The target is the tyrosine recombinase XerD from Phocaeicola plebeius, possibly a single domain of it.

Target sequence: MKYVSFKLWTTEKYLYKDGYAIWLVVRKEGKRKAFSVGLYAYPHQWDENTELFVTDKRVSGLHPDRKHLNEWLTQKKAEIIRIMSKFEDEKIDWTINQFEDVFFNYSKKGES

Starting nanobody, numbered sequentially along the chain: DVQLVESGGGLVQAGGSLRVSCAASGRTSNIAAIGWFRQAPGKEREFVAAITWVGGSTYYADSVKGRFTISRDSAKNTVYLQMNSLKPEDTAVYYCAAARYFRGGGPFDEGNYNYWGQGTQVTVSS

Predicted structure:
Amino acid sequence: MKYVSFKLWTTEKYLYKDGYAIWLVVRKEGKRKAFSVGLYAYPHQWDENTELFVTDKRVSGLHPDRKHLNEWLTQKKAEIIRIMSKFEDEKIDWTINQFEDVFFNYSKKGES
Amino acid sequence: DVQLVESGGGLVQAGGSLRVSCAASGRTSNIAAIGWFRQAPGKEREFVAAITWVGGSTYYADSVKGRFTISRDSAKNTVYLQMNSLKPEDTAVYYCAAARYFRGGGPFDEGNYNYWGQGTQVTVSS
């Protein structure tokens, strides 16, 4: 995904009982916005390259719900790609706020 | 849009237990968490507990830790708050609320919650 990533932020401020918060980070044209999506991981449970929970059974202490969380993440990544494709197809010079509205607050007139 | 309906409030004696429920409906995808907040007469609304929607992580105000338990029934899109060892100071209107995401503050900050139920009254008598 060109404009969007899921990042584990390992500052102590974002450490909770189930690990550090995972953030949806959106970047466009020198602007950036980040949203905590209610997912948490310790560093050994998260793969920063794939942006998914580690599933390699050789790793100790894997997230117990990793398969379901990865399904959720895969669905959200596909949804983000569809949103970005729609902006491009309609030639919309979108803003991060417009992406935020579409992805999180989807309630546009005439849709339900 | 997400619609939230609380139920299960009532009158209970100090030391007793009560379970309140929050049924979520509508567009429940992309919810980060459901939280419970409470407001006693003449006081500001305060955080009680939260559960993350997909991950199931739980958070509690210090004043309720060890007495209250938040849980989710994944089959029913319903969040429960089990309240044990109730005290008169727990008397309040209990609101459930939904957050699409967190900015600062995490699950504790009511400013992260965009959708609110109508509230259910919990009264704890001496």
């Amino acid at each position: 995904m060109k404009y969007v990533s899921f990042k584990l932020w390992t500052t102590e401020k974002y450490l909770y009982k189930d690990g550090y918060a995972i953030w949806l980070v959106v970047r466009k044209e020198g602007k950036r916005k980040a949203f905590s999506v209610g997912l948490y991981a310790y560093p050994h449970q998260w793969d920063e390259n794939t942006e998914l929970f580690v599933t390699d059974k050789r790793v100790s202490g894997l997230h117990p719900d990793r398969k379901h969380l990865n399904e959720w993440l895969t669905q959200k990544k596909a949804e983000i790609i569809r949103i970005m494709s729609k902006f491009e197809d309609e030639k919309i010079d979108w803003t991060i706020n417009q992406f935020e509205d579409v992805f999180f607050n989807y309630s546009k007139k005439g849709e339900s | 849009d997400v619609q939230l309906v609380e139920s299960g409030g009532g009158l209970v004696q100090a030391g007793g237990s009560l379970r309140v429920s929050c049924a979520a409906s509508g567009r429940t995808s992309n919810i980060a968490a459901i939280g419970w907040f409470r407001q006693a007469p003449g006081k500001e609304r305060e955080f009680v507990a939260a559960i993350t929607w997909v991950g199931g992580s739980t958070y509690y105000a210090d004043s309720v830790k060890g007495r209250f338990t938040i849980s989710r029934d994944s089959a029913k899109n319903t969040v429960y708050l089990q309240m044990n060892s109730l005290k008169p100071e727990d008397t309040a209107v209990y609101y459930c609320a939904a957050a699409r995401y967190f900015r600062g503050g995490g699950p504790f900050d009511e400013g992260n919650y965009n959708y609110w139920g109508q509230g259910t009254q919990v009264t704890v008598s001496s």

Every structure and binding effect described here is a computational prediction, not a measurement.

What is the expected effect on binding of the nanobody edits A32G and F102Y?

Result: They are expected to diminish binding greatly. In the starting design, Ala32 in CDR1 rests against the target's Val37, while Phe102 in CDR3 lies against the target's Ser36 and pairs with it backbone to backbone. The variant has no reliable pose. Losing a methyl group or adding a hydroxyl could be responsible, but the two cannot be separated. The starting design remains the running best.

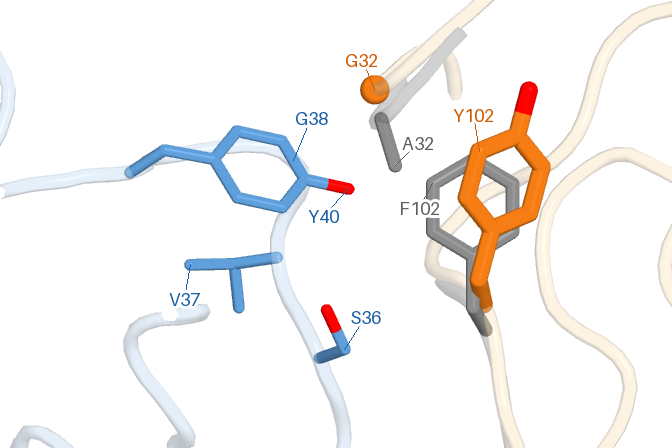
F102Y and A32G, overlaid on the earlier pose near target Ser36, Val37, Gly38 and Tyr40, with old side chains gray, new ones orange and target residues blue. Here and below, any dashes link polar atoms that lie close in one sampled model; a bond that most other predictions lack is treated as absent in the text.

Does the Y101F variant lose affinity for the target?

Result: Yes, much of the predicted affinity is lost. Tyr101 in CDR3 nestles against the target's Phe35, Glu100 and Phe104, and hydrogen-bonds to Glu100. Phenylalanine keeps the ring but lacks the hydroxyl, and the model finds no dependable pose. This suggests that the hydrogen bond helps anchor the loop, and Tyr101 stays.

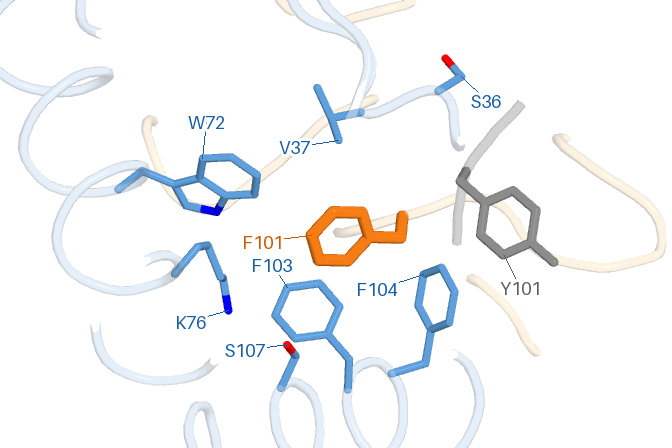
Y101F with target Ser36, Val37, Phe103 and Phe104.

Would the T52I variant be a stronger or a weaker candidate for binding?

Result: Much weaker, the prediction suggests. Thr52 in CDR2 sits against the target's Gly38, where the surface is essentially backbone. Isoleucine is larger and cannot hydrogen-bond through its side chain, so it may fit poorly there. No convincing pose emerges, and the edit is dropped.

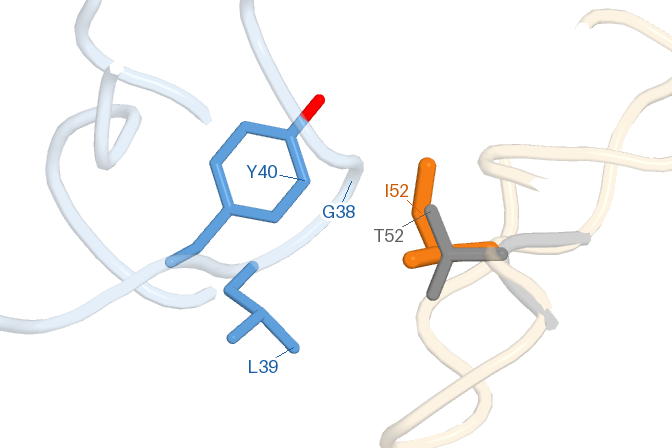
T52I, overlaid on the earlier pose near target Gly38, Leu39 and Tyr40.

Does binding rise after Y59W?

Result: Yes, predicted binding rises. Tyr59 in CDR2 leans on the target's Tyr16, whereas tryptophan reaches the target's Tyr40. Elsewhere, the binder's Thr52 gains a hydrogen bond to the backbone of Gly38, and its Pro107 loses contact with Tyr16. The broader ring plausibly suits this aromatic patch and helps seat CDR2. Y59W is carried forward in the new running best.

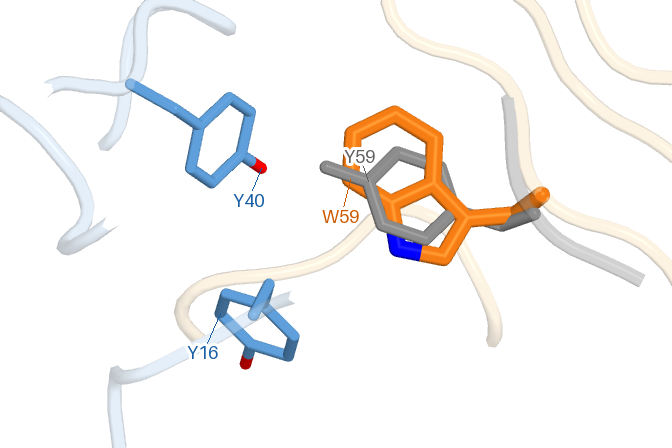
Y59W with target Tyr16 and Tyr40.

How do F102N and N114S alter the way the binder recognises the target?

Result: Predicted recognition worsens sharply. Both edits lie in CDR3, where Phe102 meets the target's Ser36 and Asn114 touches the target's Tyr106. One trades a nonpolar ring for a polar amide, and the other shortens a contacting side chain. With no trustworthy pose, this variant cannot show which matters more. Neither is kept.

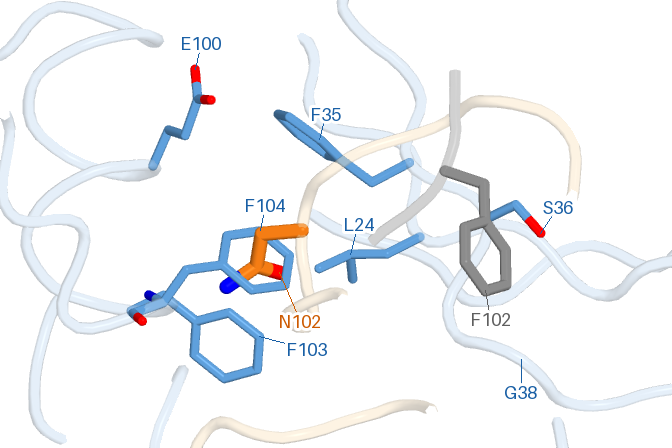
F102N, overlaid on the earlier pose near target Phe35, Ser36 and Gly38.

What effect are G55A and F102M expected to have on binding?

Result: They are expected to enhance it. Gly55 in CDR2 only grazes the target's Leu39 and Leu69, and alanine extends that light contact to Gly38. Met102 keeps the backbone pairing with the target's Ser36, though not phenylalanine's packing against it. The binder's Gly105 also gains a backbone hydrogen bond to Ser36.

A flexible, nonpolar methionine may let CDR3 settle, or alanine may steady CDR2, but neither can be credited alone. Both join Y59W in the running best.

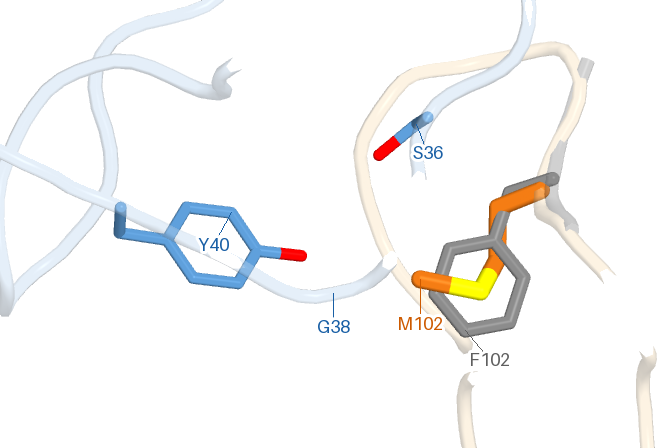
F102M with target Ser36, Gly38 and Tyr40.

Does the R100K variant lose affinity?

Result: No, predicted affinity is roughly preserved. Arg100 in CDR3 lies against the target's Phe104 and hydrogen-bonds to its backbone. Lysine keeps the packing without the hydrogen bond, so that bond appears dispensable when a long, positive side chain remains. With nothing gained, Arg100 stays.

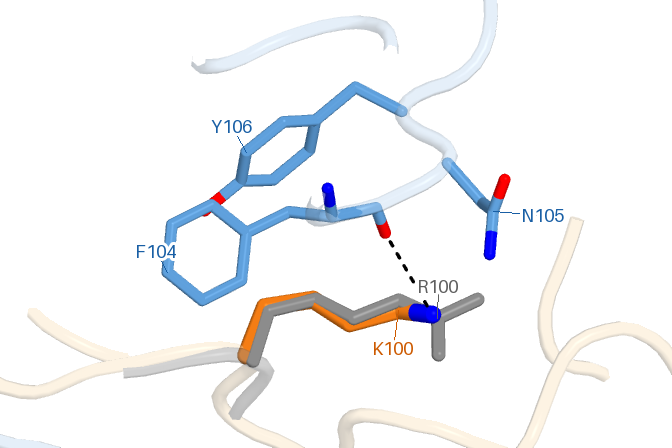
R100K with target Phe104, Asn105 and Tyr106.

Is the A33T variant a stronger or a weaker candidate?

Result: Weaker, according to the prediction. Neither alanine nor threonine at this CDR1 position makes lasting contact with the target, yet the binder's Gly105 loses its hydrogen bond to the target's Ser36. The effect is probably indirect, with the branched side chain perhaps nudging CDR3. Ala33 is retained.

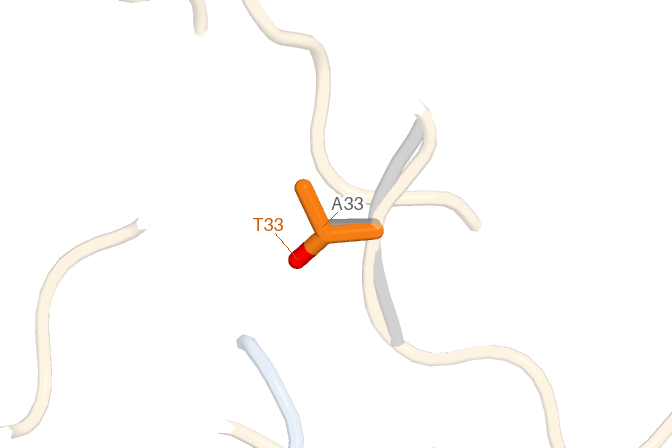
A33T, with no target residue near enough to draw.

Does binding rise after V54S and R100W?

Result: No, computed binding falls steeply. Val54 in CDR2 fits against the target's Leu39 and Trp72, a hydrophobic patch to which serine offers little. Tryptophan at binder position 100 replaces the flexible, charged arginine beside the target's Phe104 with a bulky ring. Either could explain the lack of a reliable pose, and both are discarded.

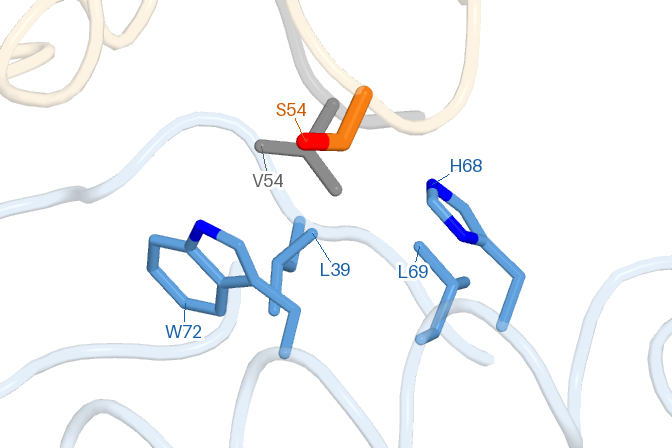
V54S, overlaid on the earlier pose near target Leu39, His68, Leu69 and Trp72.

How does V54F alter recognition of the target?

Result: Modelled recognition becomes far worse. Phenylalanine is hydrophobic like valine but considerably larger, and the variant finds no settled pose. The space beside the target's Leu39 and Trp72 is probably too tight for a ring. Val54 stays.

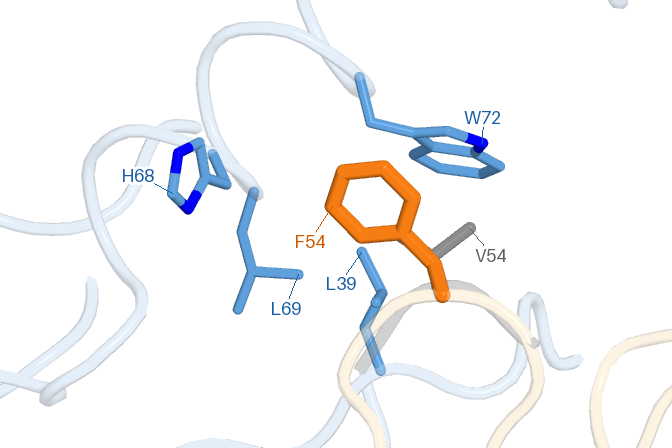
V54F with target Leu39, His68, Leu69 and Trp72.

What is the expected effect of R100L and Y101A?

Result: Binding is expected to diminish greatly. Leu100 touches the target's Phe104 and Tyr106 but lacks arginine's hydrogen bond. Ala101 still meets the target's Phe35 and Phe104, but loses all contact with Glu100. The binder's Arg27 gains a hydrogen bond to the target's Asn105, while its Gly105 loses the one to Ser36.

Given Y101F, removing the tyrosine is a likely cause, though leucine's share is unknown. The running best is unchanged.

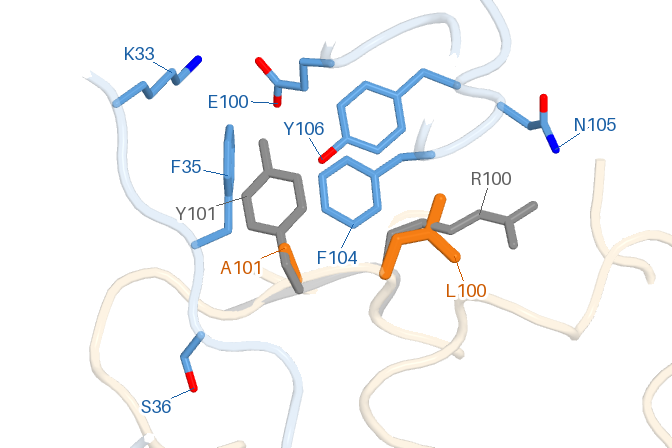
R100L and Y101A with target Phe35, Glu100, Phe104 and Tyr106.

Does the variant with R27H and S29T lose affinity?

Result: No, computed affinity stays about level. In CDR1, Arg27 rests on the target's Asn105, whereas histidine hydrogen-bonds to the backbone of the target's Tyr106. Ser29 only brushes the target's Trp72 and Lys76, whereas Thr29 bonds to Lys76 through its backbone. Meanwhile, the binder's Gly104 loses a backbone hydrogen bond to the target's Tyr16. Gains and losses may cancel, and the edits are not adopted.

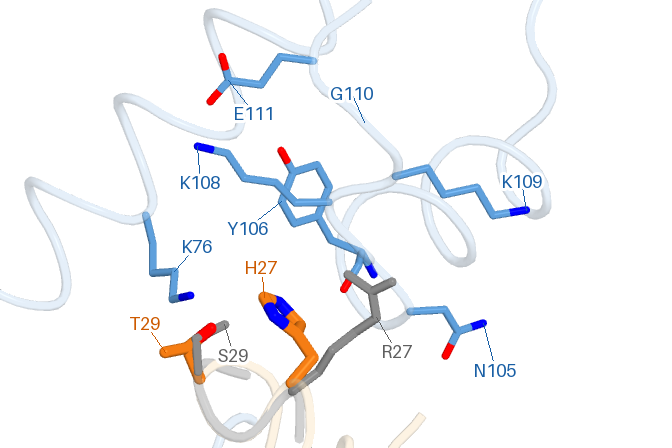
R27H and S29T with target Lys76, Asn105 and Tyr106.

Would V54S alone make a stronger or a weaker candidate?

Result: A far weaker one, as modelled. With Val54's fit against the target's Leu39 and Trp72 disturbed, there is again no reliable pose. Serine is therefore enough to account for the earlier loss alongside R100W. Taken with V54F, this suggests that the site needs a side chain that is both nonpolar and compact, so valine remains.

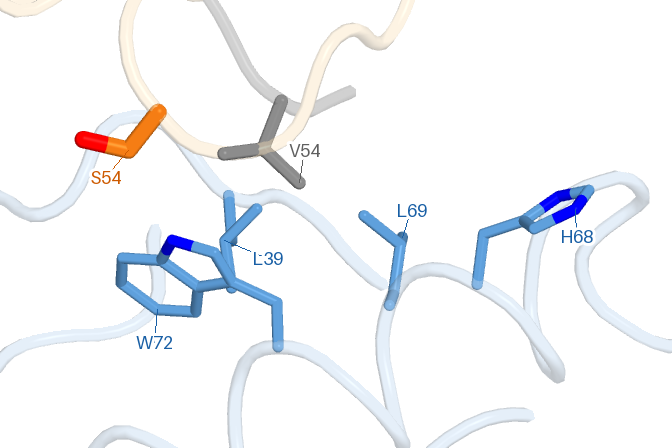
V54S with target Leu39, His68, Leu69 and Trp72.

Does binding rise after Y115V?

Result: No, predicted binding stays essentially flat. Tyr115 in CDR3 only skims the target's Asn105, and valine makes no lasting contact. Such a marginal contact apparently contributes little. The running best keeps Tyr115.

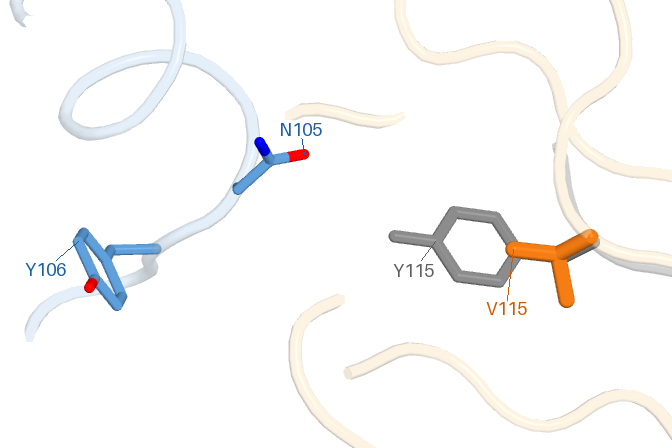
Y115V with target Asn105 and Tyr106.

How do R27L and G105L alter recognition?

Result: Predicted recognition deteriorates markedly. Leu27 loses arginine's contact with the target's Asn105. In CDR3, Gly105 makes backbone hydrogen bonds to the target's Ser36 and Tyr40, whereas Leu105 makes neither and merely grazes the target's Tyr14 and Tyr16. Glycine may allow a close approach that leucine blocks, although the two edits are not tested separately. Both are dropped.

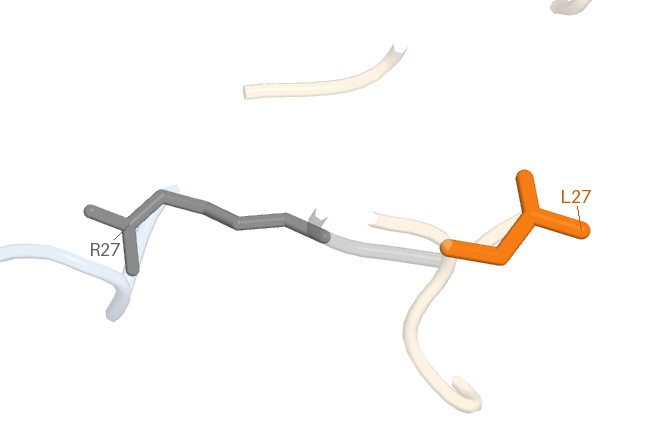
R27L, with the earlier binder overlaid on the new pose and no target residue near enough to draw.

What effect is M102N expected to have on binding?

Result: It is expected to diminish binding severely. Met102 pairs with the target's Ser36 through its backbone, which asparagine could also do, yet no dependable pose appears. The contacts alone do not explain this. Phenylalanine and methionine are tolerated here, while every variant with asparagine or tyrosine fares badly, hinting at a need for a nonpolar side chain. Met102 stays.

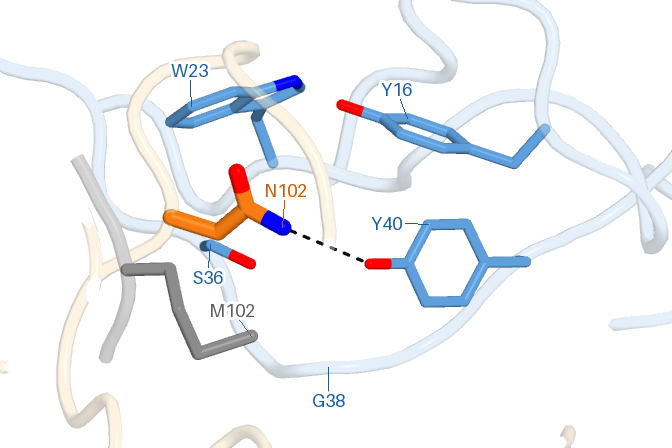
M102N with target Trp23, Ser36, Gly38 and Tyr40.

The overall best design carries G55A, Y59W and F102M. It is predicted to bind far better than the starting nanobody, with moderate confidence in the modelled interface.

Final sequence: DVQLVESGGGLVQAGGSLRVSCAASGRTSNIAAIGWFRQAPGKEREFVAAITWVAGSTWYADSVKGRFTISRDSAKNTVYLQMNSLKPEDTAVYYCAAARYMRGGGPFDEGNYNYWGQGTQVTVSS

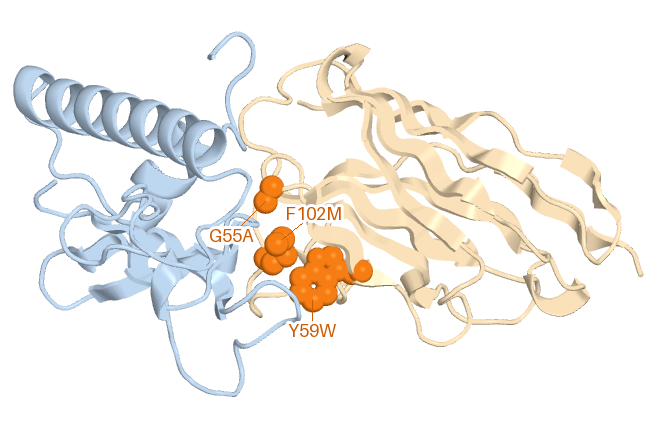
The whole final complex, with the target pale blue, the binder pale orange and the side chains that differ from the start as orange spheres.

In CDR3, the predictions favor tyrosine at position 101, packing on the target's Phe35 and Phe104 and bonding to Glu100. They favor a nonpolar residue at 102, with its backbone paired to the target's Ser36, and accept arginine or lysine at 100. The binder's Gly104, Gly105 and Gly106 form backbone hydrogen bonds with the target's Tyr16, Ser36 and Tyr40, so this stretch probably benefits from staying slim.

In CDR2, they favor threonine at 52 against the target's Gly38, compact valine at 54 against Leu39 and Trp72, and tryptophan at 59, which meets both Tyr16 and Tyr40 in the final model. Alanine at 55 is supported only together with Met102. Binder position 115 appears tolerant.

The predictions argue against removing the binder's Tyr101 hydroxyl, placing asparagine at 102, putting a polar or bulky residue at 54, or adding bulk at 33 or 52.